# Antibody side chains at the surface of a DUF6504 protein

The starting design was an antibody Fv set against a bacterial DUF6504 domain-containing protein. All structures and binding effects described here came from computation rather than experiment.

Target: MTFETIDEPIEVITYFDKKQMKPIRFRWRDRAYRVAAINGIWYDIKGRNREYHFHVATRESGSFELIYDSGDFVWKLGRVCLDD

Starting Fv: VH: QVQLLESGGKLVKPGGSLRLSCAASGFTFSSSDMIWIRQAPGKGLEWISYISSDGSKIIYADSLMGRFTISRDNAKNSLYLQMNSLRTEDTAVYYCARDGAKQTGNRYYYSDHNHWGQGTLVTVSS VL: DIVMTQSPLSLPVTPGEPASISCRSSQSLLNPFGFSVLEWYLQKPGQSPQLLIYLASYRKSGVPDRFSGSGSGTDFTLKISRVEAEDAGVYYCMQIYQYPHTFGGGTKVEIK

Folding the sequences together gives this model.
């Protein structure tokens, strides 16, 4: 399984289930993607801005790393694997 | 596919020793934290031991009283539990499991990668 | 140690009807980053436990969407919107907030 690093800003519809953030849908290069599963989350407690990394699978097939920057309140797309 | 296969469970007498093995396949074993859990017959689940992916951090439940030793061999994709001074209350099915959580330095990971083996029965009886 | 209390202990359910299982922790499982570090498992008869939910509400891939987890801090709920025969077994919650990790006492779901 091969991941490509994209590192582009994206738009993400985010749902807050009480205090837990859940990306629901995002748009990348004019295509919409629907999150089918959040397979993992990681974050680093050092640094000025906290980045939350979500490894997601989409209904459109593929695995995406969605990165939320809590300091700037923006999302970006990190690594992508479109080979299932 | 992820597979964990425990082996080595058998009948032993109180005071005896036993070594359990867990063979892993279908995932990167050397990058995964591993745990042992046991379940006495007709009882609930008890977490008993943890080992980090590189083996540098090991934690035991206090109930073991220092009698068990967890280890791993990343070259053989294998997890081990050495059990000494066995008591009748150690009778249980022993599961190895891939931990879904991991801490590396200041990074915290939580995932759906948790997977349990089928278990191996250890019976400690006179 | 964190004590995990489940209710009910036994839950007979008619197929197609909803089910709800409660889990309460003796202290908050909420970490500083806003995640409640609690897992739900199903142990079907004769099988090892299988993860259903992690971080209180995140469904494991492949788990049917009729399963949902909710709650935060100390009070957590697992819901099955329409129980199926294959859902029979013992359900456990487990906290992984701190060592030692501890399980609830289990809830046996029986299909009538």
């Amino acid at each position: 399984m091969t991941f490509e690093t994209i590192d582009e800003p994206i738009e993400v519809i985010t749902y807050f289930d009480k205090k837990q953030m859940k990306p629901i849908r995002f748009r990348w290069r004019d295509r919409a993607y629907r999150v089918a599963a959040i397979n993992g989350i990681w974050y680093d407690i050092k640094g000025r801005n906290r980045e939350y990394h979500f490894h997601v699978a989409t209904r459109e097939s593929g695995s995406f790393e969605l990165i939320y920057d809590s300091g700037d309140f923006v999302w970006k797309l990190g690594r992508v694997c479109l080979d299932d | 596919q992820v597979q964990l296969l425990e082996s080595g469970g058998k009948l032993v007498k109180p005071g005896g020793s036993l070594r359990l093995s867990c063979a892993a396949s279908g995932f990167t074993f050397s990058s995964s934290d591993m745990i042992w859990i046991r379940q006495a017959p007709g009882k609930g689940l008890e977490w008993i031991s943890y080992i980090s992916s590189d083996g540098s951090k090991i934690i035991y439940a206090d109930s073991l009283m220092g009698r068990f030793t967890i280890s791993r061999d990343n070259a053989k994709n294998s997890l081990y539990l050495q059990m000494n001074s066995l008591r009748t209350e150690d009778t249980a099915v022993y599961y190895c499991a891939r931990d879904g959580a991991k801490q590396t330095g200041n990074r915290y990971y939580y995932s759906d990668h948790n997977h349990w083996g089928q278990g191996t029965l250890v019976t400690v009886s006179s | 140690d964190i004590v995990m209390t489940q209710s009910p202990l036994s839950l007979p359910v008619t197929p197609g009807e909803p089910a709800s299982i409660s889990c309460r922790s003796s202290q908050s499982l909420l970490n500083p980053f806003g995640f409640s570090v609690l897992e739900w498992y199903l142990q079907k008869p004769g099988q090892s436990p299988q993860l259903l939910i992690y971080l209180a509400s995140y469904r494991k891939s492949g788990v049917p969407d009729r399963f949902s987890g909710s709650g935060s801090g100390t009070d957590f709920t697992l819901k099955i919107s329409r129980v199926e025969a294959e859902d029979a077994g013992v359900y456990y919650c487990m906290q992984i907030y701190q060592y030692p990790h501890t399980f609830g006492g289990g809830t046996k779901v029986e299909i009538k």

Numbering runs sequentially along each chain. Heavy-chain CDR-H3 lay alongside the target's N39–I45 stretch, pairing with it through backbone hydrogen bonds. Light-chain CDR-L1 and CDR-L2 covered the neighboring surface, including target Q20, K22, I41 and Y43. Each design was compared with the parent sequence, meaning the best one up to that point.

## 1. Heavy-chain D112W, light-chain G34S

Heavy-chain D112 lay against target N39, hydrogen-bonding through both backbone and side chain. Light-chain G34 only grazed target K19 and Q20.

Predicted binding was greatly reduced, and no reliable pose emerged. Tryptophan may have been ill suited to a polar site, but either change could have been responsible.

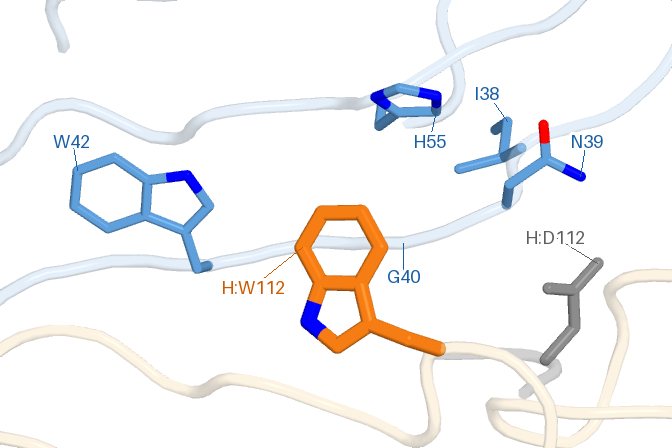
Heavy-chain D112W overlaid on the parent pose near target I38, N39, G40 and W42, with the old side chain gray, the new one orange and target residues blue. Dashes in these pictures mark polar contacts in a single prediction; the text counts only contacts that most of the models share.

## 2. Heavy-chain N106T, light-chain L55R

Heavy-chain N106 paired with the backbone of target I45 and touched K46. Light-chain L55 made a backbone hydrogen bond to target Q20.

The pair was computed to be unfavorable, leaving the placement uncertain. Arginine may have brought charge too near the target's hydrophobic I41, though its effect was not isolated.

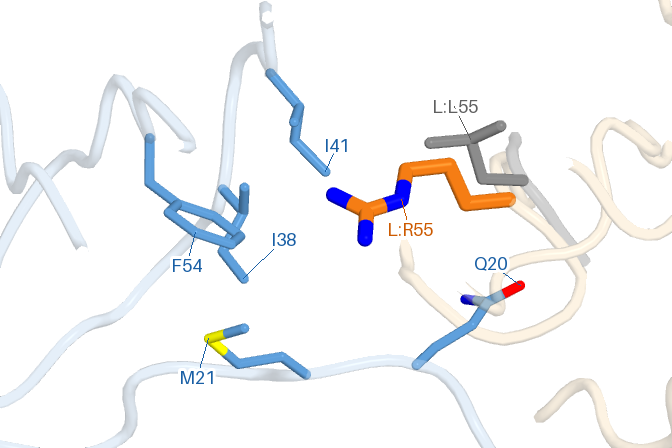
Light-chain L55R overlaid on the parent pose near target Q20, M21, I38, I41 and F54.

## 3. Light-chain F33Y/S57L/R59Q

In the light chain, F33 rested on target Y43, I45 and R50, S57 hydrogen-bonded to target Q20 and K22, and R59 skimmed target I38.

This design was predicted to bind much more tightly and became the parent sequence. Light-chain Y33 kept the ring's contacts and added packing and a backbone hydrogen bond with target Y52. Light-chain L57 traded hydrogen bonds for packing against target D17 and Q20, while light-chain Q59 stayed peripheral. Elsewhere, light-chain F35 reached target F54, and light-chain Y58 and G71 bonded to target Q20 and D17, respectively. The light chain seemed better seated, although no single change could be credited.

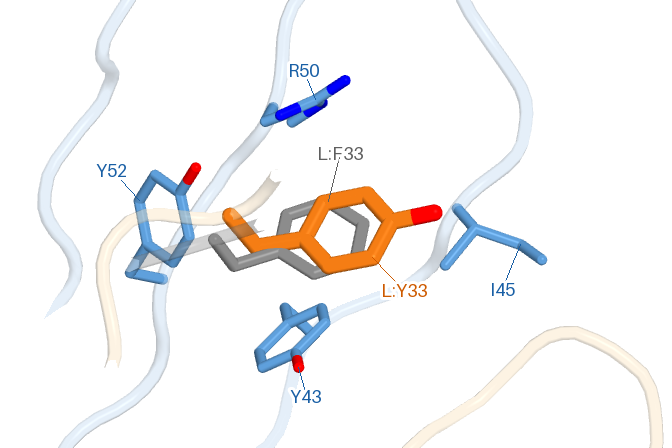
Light-chain F33Y among target Y43, I45, R50 and Y52.

## 4. Light-chain N31S

Light-chain N31, in CDR-L1, hydrogen-bonded to target Y43.

Serine was predicted to be very harmful, and the complex could not be modelled with confidence. The shorter side chain probably could not reach the tyrosine.

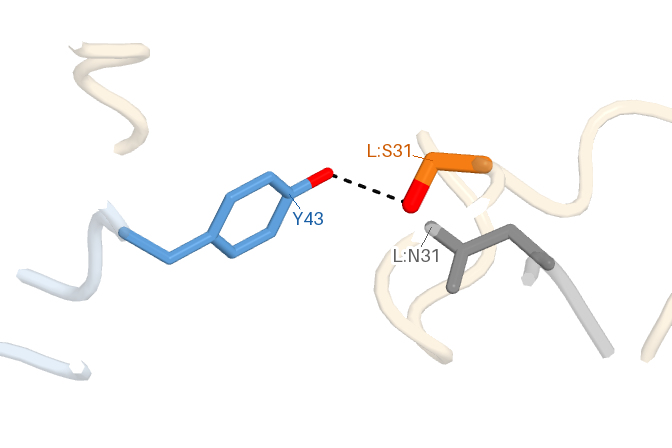
Light-chain N31S beside target Y43.

## 5. Light-chain Y58L

Light-chain Y58 hydrogen-bonded to target Q20 and the M21 backbone, and lay against target K22, I38 and I41.

The change was predicted to diminish binding sharply, with no dependable pose. Leucine has neither a broad ring nor a hydroxyl, and this partly polar patch probably used both.

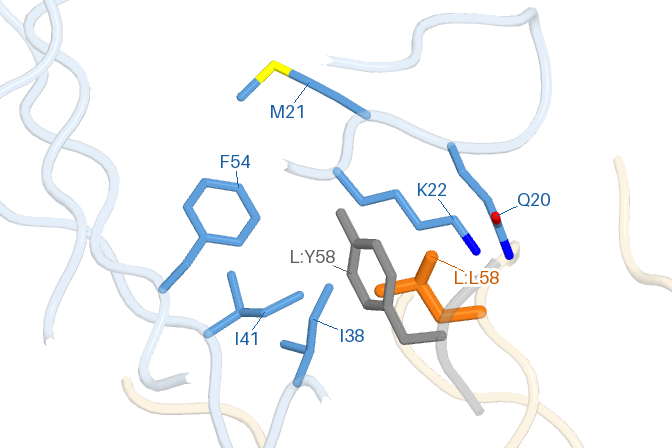
Light-chain Y58L among target Q20, M21, K22, I38, I41 and F54.

## 6. Heavy-chain D112S, light-chain G34S/F35I

Heavy-chain D112 held target N39, and light-chain G34 brushed target K19 and Q20. Light-chain F35 nestled among target Q20, I41, Y43, Y52 and F54.

Together the changes were computed to be strongly unfavorable, and the docking became uncertain. Isoleucine may have fitted the aromatic cluster poorly, but the serines could also have contributed.

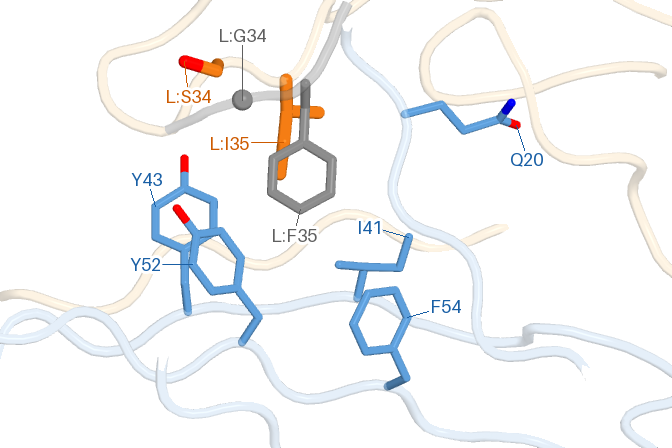
Light-chain G34S/F35I near target Q20, I41, Y43, Y52 and F54.

## 7. Heavy-chain Y108V

Heavy-chain Y108 paired with the backbone of target Y43 and leaned on target Y43 and I45.

Predicted binding was improved, and valine was carried forward. It kept both kinds of contact with target Y43 but no longer reached I45, so contacts alone did not explain the gain. Beta-branched residues favor extended backbones, which may have steadied the pairing.

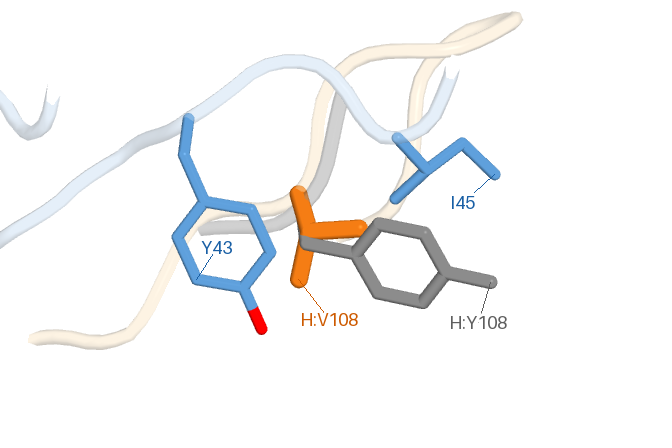
Heavy-chain Y108V beside target Y43 and I45.

## 8. Heavy-chain Y109S/D112S, light-chain Y54I

Heavy-chain Y109 rested on target W42, and heavy-chain D112 bonded to target N39. Light-chain Y54, a framework residue, hydrogen-bonded to the target backbone at I38 and G40.

The design was predicted to bind far more weakly and had no convincing pose. Losing two rings and a carboxylate probably weakened several anchors at once.

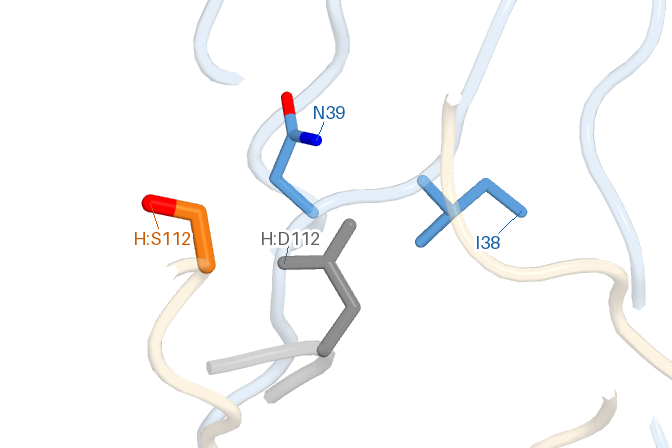
Heavy-chain D112S overlaid on the parent pose near target I38 and N39.

## 9. Light-chain F35G/L57Y

Light-chain F35 touched target Q20, I41, Y43 and Y52, while light-chain L57 lay against target D17 and Q20.

Predicted binding fell steeply, and the Fv could not be placed reliably. Glycine presumably left a cavity where the ring had been, though the bulkier tyrosine may also have interfered.

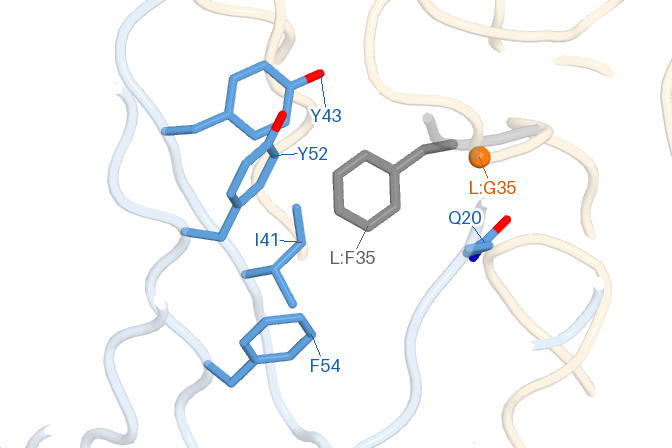
Light-chain F35G overlaid on the parent pose among target Q20, I41, Y43, Y52 and F54.

## 10. Light-chain G34N/S36N

Light-chain G34 made only glancing contact with target K19 and Q20. Light-chain S36 bonded to target Q20 through its backbone.

The pair was predicted to boost binding, and both changes joined the parent sequence. Light-chain N34 settled against target K19, while light-chain N36 kept the backbone bond and added a side-chain hydrogen bond to target Q20. Amides plausibly suited this polar edge, though their separate contributions were unknown.

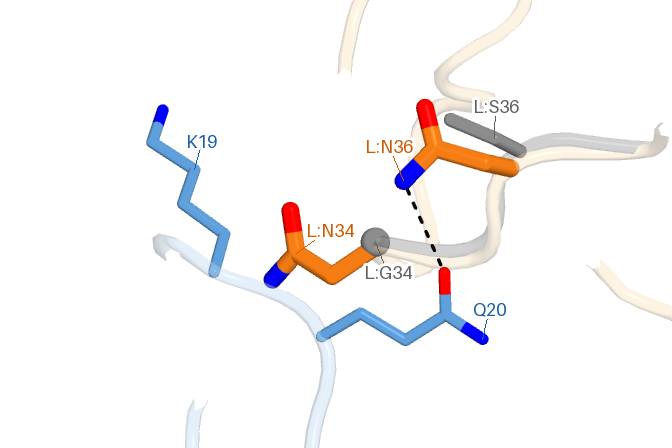
Light-chain G34N/S36N beside target K19 and Q20.

## 11. Light-chain P32E/N34L/Y54R

In the light chain, P32 grazed target R50, N34 touched target K19, and Y54 hydrogen-bonded to the target's I38–G40 backbone.

The combination was predicted to be harmful. Light-chain L34 still met target K19, but light-chain E32 and R54 found no lasting partners. Light-chain L57 and Y58 gained packing, whereas heavy-chain Y110 slipped off target I41 and heavy-chain D112 lost its side-chain bond to target N39. Removing the tyrosine may have loosened this shared region.

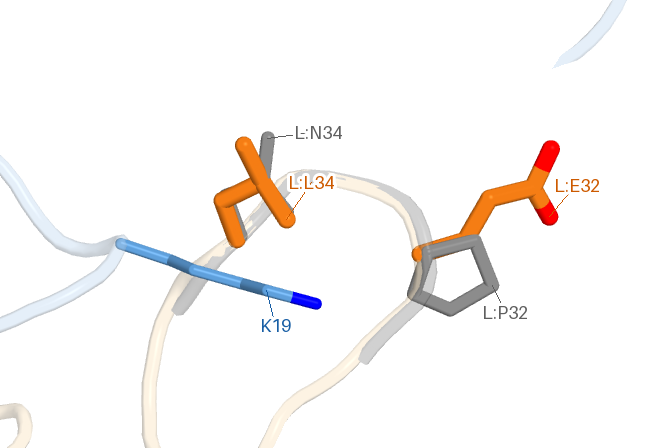
Light-chain P32E/N34L with target K19.

## 12. Heavy-chain Q103R/D112R

Heavy-chain Q103 skimmed target I45, and heavy-chain D112 was bonded to target N39.

Predicted binding was reduced. Both arginines kept their predecessors' contacts, and light-chain Y58 gained packing on target I41. However, heavy-chain Y110 and light-chain L55 lost that isoleucine, and light-chain S61 lost its bond to target N39. The added bulk or positive charge may have unsettled these neighbors.

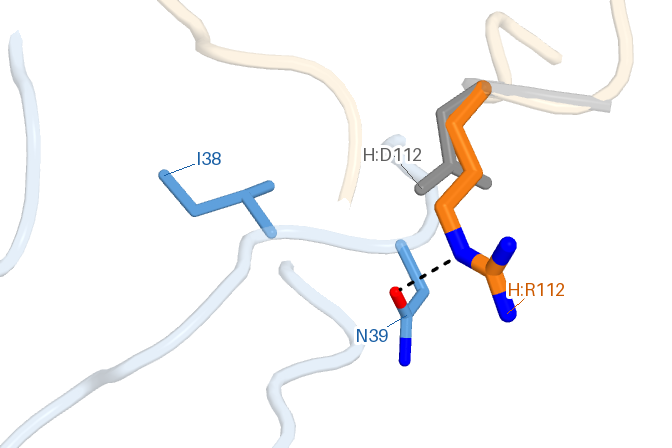
Heavy-chain D112R beside target I38 and N39.

## 13. Light-chain Y54S/A56Y

Light-chain Y54 bonded to the target's I38–G40 backbone, while light-chain A56 hardly reached target Q20.

This design was computed to be highly unfavorable, without a trustworthy pose. Serine was probably too short to replace tyrosine's bonds, and the new ring may have crowded CDR-L2.

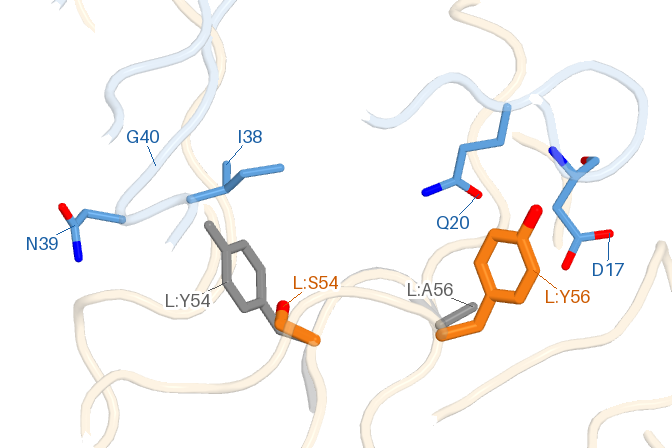
Light-chain Y54S/A56Y overlaid on the parent pose near target D17, Q20, I38, N39 and G40.

## 14. Light-chain P32E

Light-chain P32 sat at the rim, just brushing target R50.

On its own, the change was predicted to diminish binding greatly. Glutamate formed no stable target contact, although light-chain Y33 gained packing on target Y52. The contacts explained neither the loss nor why design 11 suffered less. Proline may have helped shape CDR-L1.

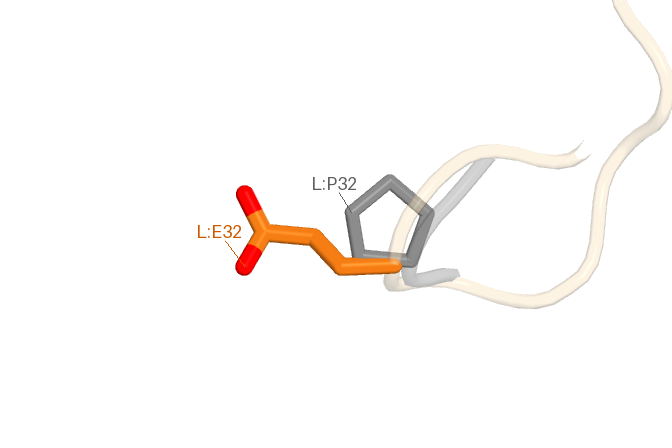
Light-chain P32E, with no target residue close enough to be drawn.

## 15. Heavy-chain D112N

Heavy-chain D112 engaged target N39 through backbone, side-chain and packing contacts.

Despite its similar shape, asparagine was predicted to be very harmful, leaving the pose unresolved. Every replacement tried here removed the negative charge, suggesting that the carboxylate mattered, though this did not explain why the arginine design fared less badly.

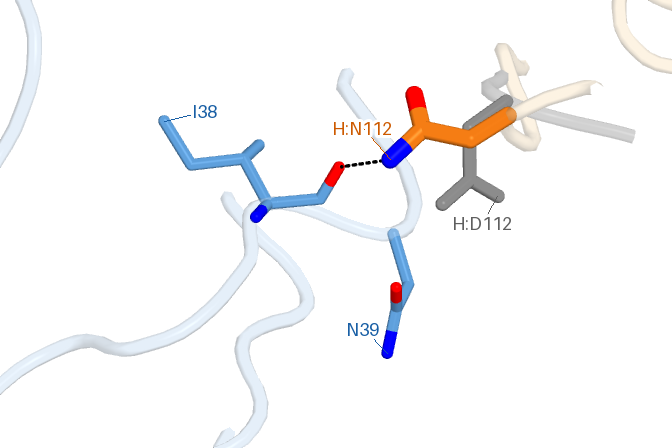
Heavy-chain D112N beside target I38 and N39.

## What this target wants

Design 10 was best overall, combining heavy-chain Y108V with light-chain F33Y/G34N/S36N/S57L/R59Q. It had a confidently modelled interface and was predicted to bind much more tightly than the starting design.

Final Fv: VH: QVQLLESGGKLVKPGGSLRLSCAASGFTFSSSDMIWIRQAPGKGLEWISYISSDGSKIIYADSLMGRFTISRDNAKNSLYLQMNSLRTEDTAVYYCARDGAKQTGNRVYYSDHNHWGQGTLVTVSS VL: DIVMTQSPLSLPVTPGEPASISCRSSQSLLNPYNFNVLEWYLQKPGQSPQLLIYLALYQKSGVPDRFSGSGSGTDFTLKISRVEAEDAGVYYCMQIYQYPHTFGGGTKVEIK

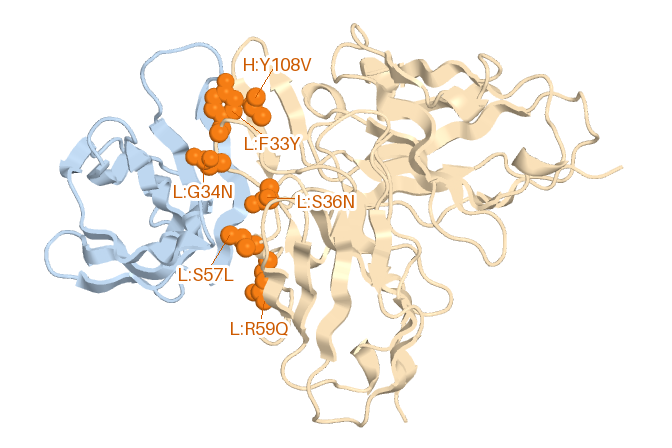
The final complex, with the target pale blue, the Fv pale orange and side chains that differ from the start as orange spheres.

The predictions favored a CDR-H3 backbone paired along target N39–I45, with compact valine at heavy-chain 108 and aspartate at heavy-chain 112. Heavy-chain R107 and Y109 covered target W42, though neither was tested alone.

In the light chain, single changes supported asparagine at 31 facing target Y43, proline at 32, and tyrosine at 58 spanning polar and hydrophobic surface. Combined changes favored light-chain Y33 and F35 around target Y43 and Y52, light-chain N34 and N36 at target K19 and Q20, light-chain Y54 along the target backbone, and light-chain L57 beside target D17.

The predictions argued against shrinking the light-chain aromatic anchors, replacing heavy-chain D112 even conservatively, or assuming that a residue with little target contact was free to change.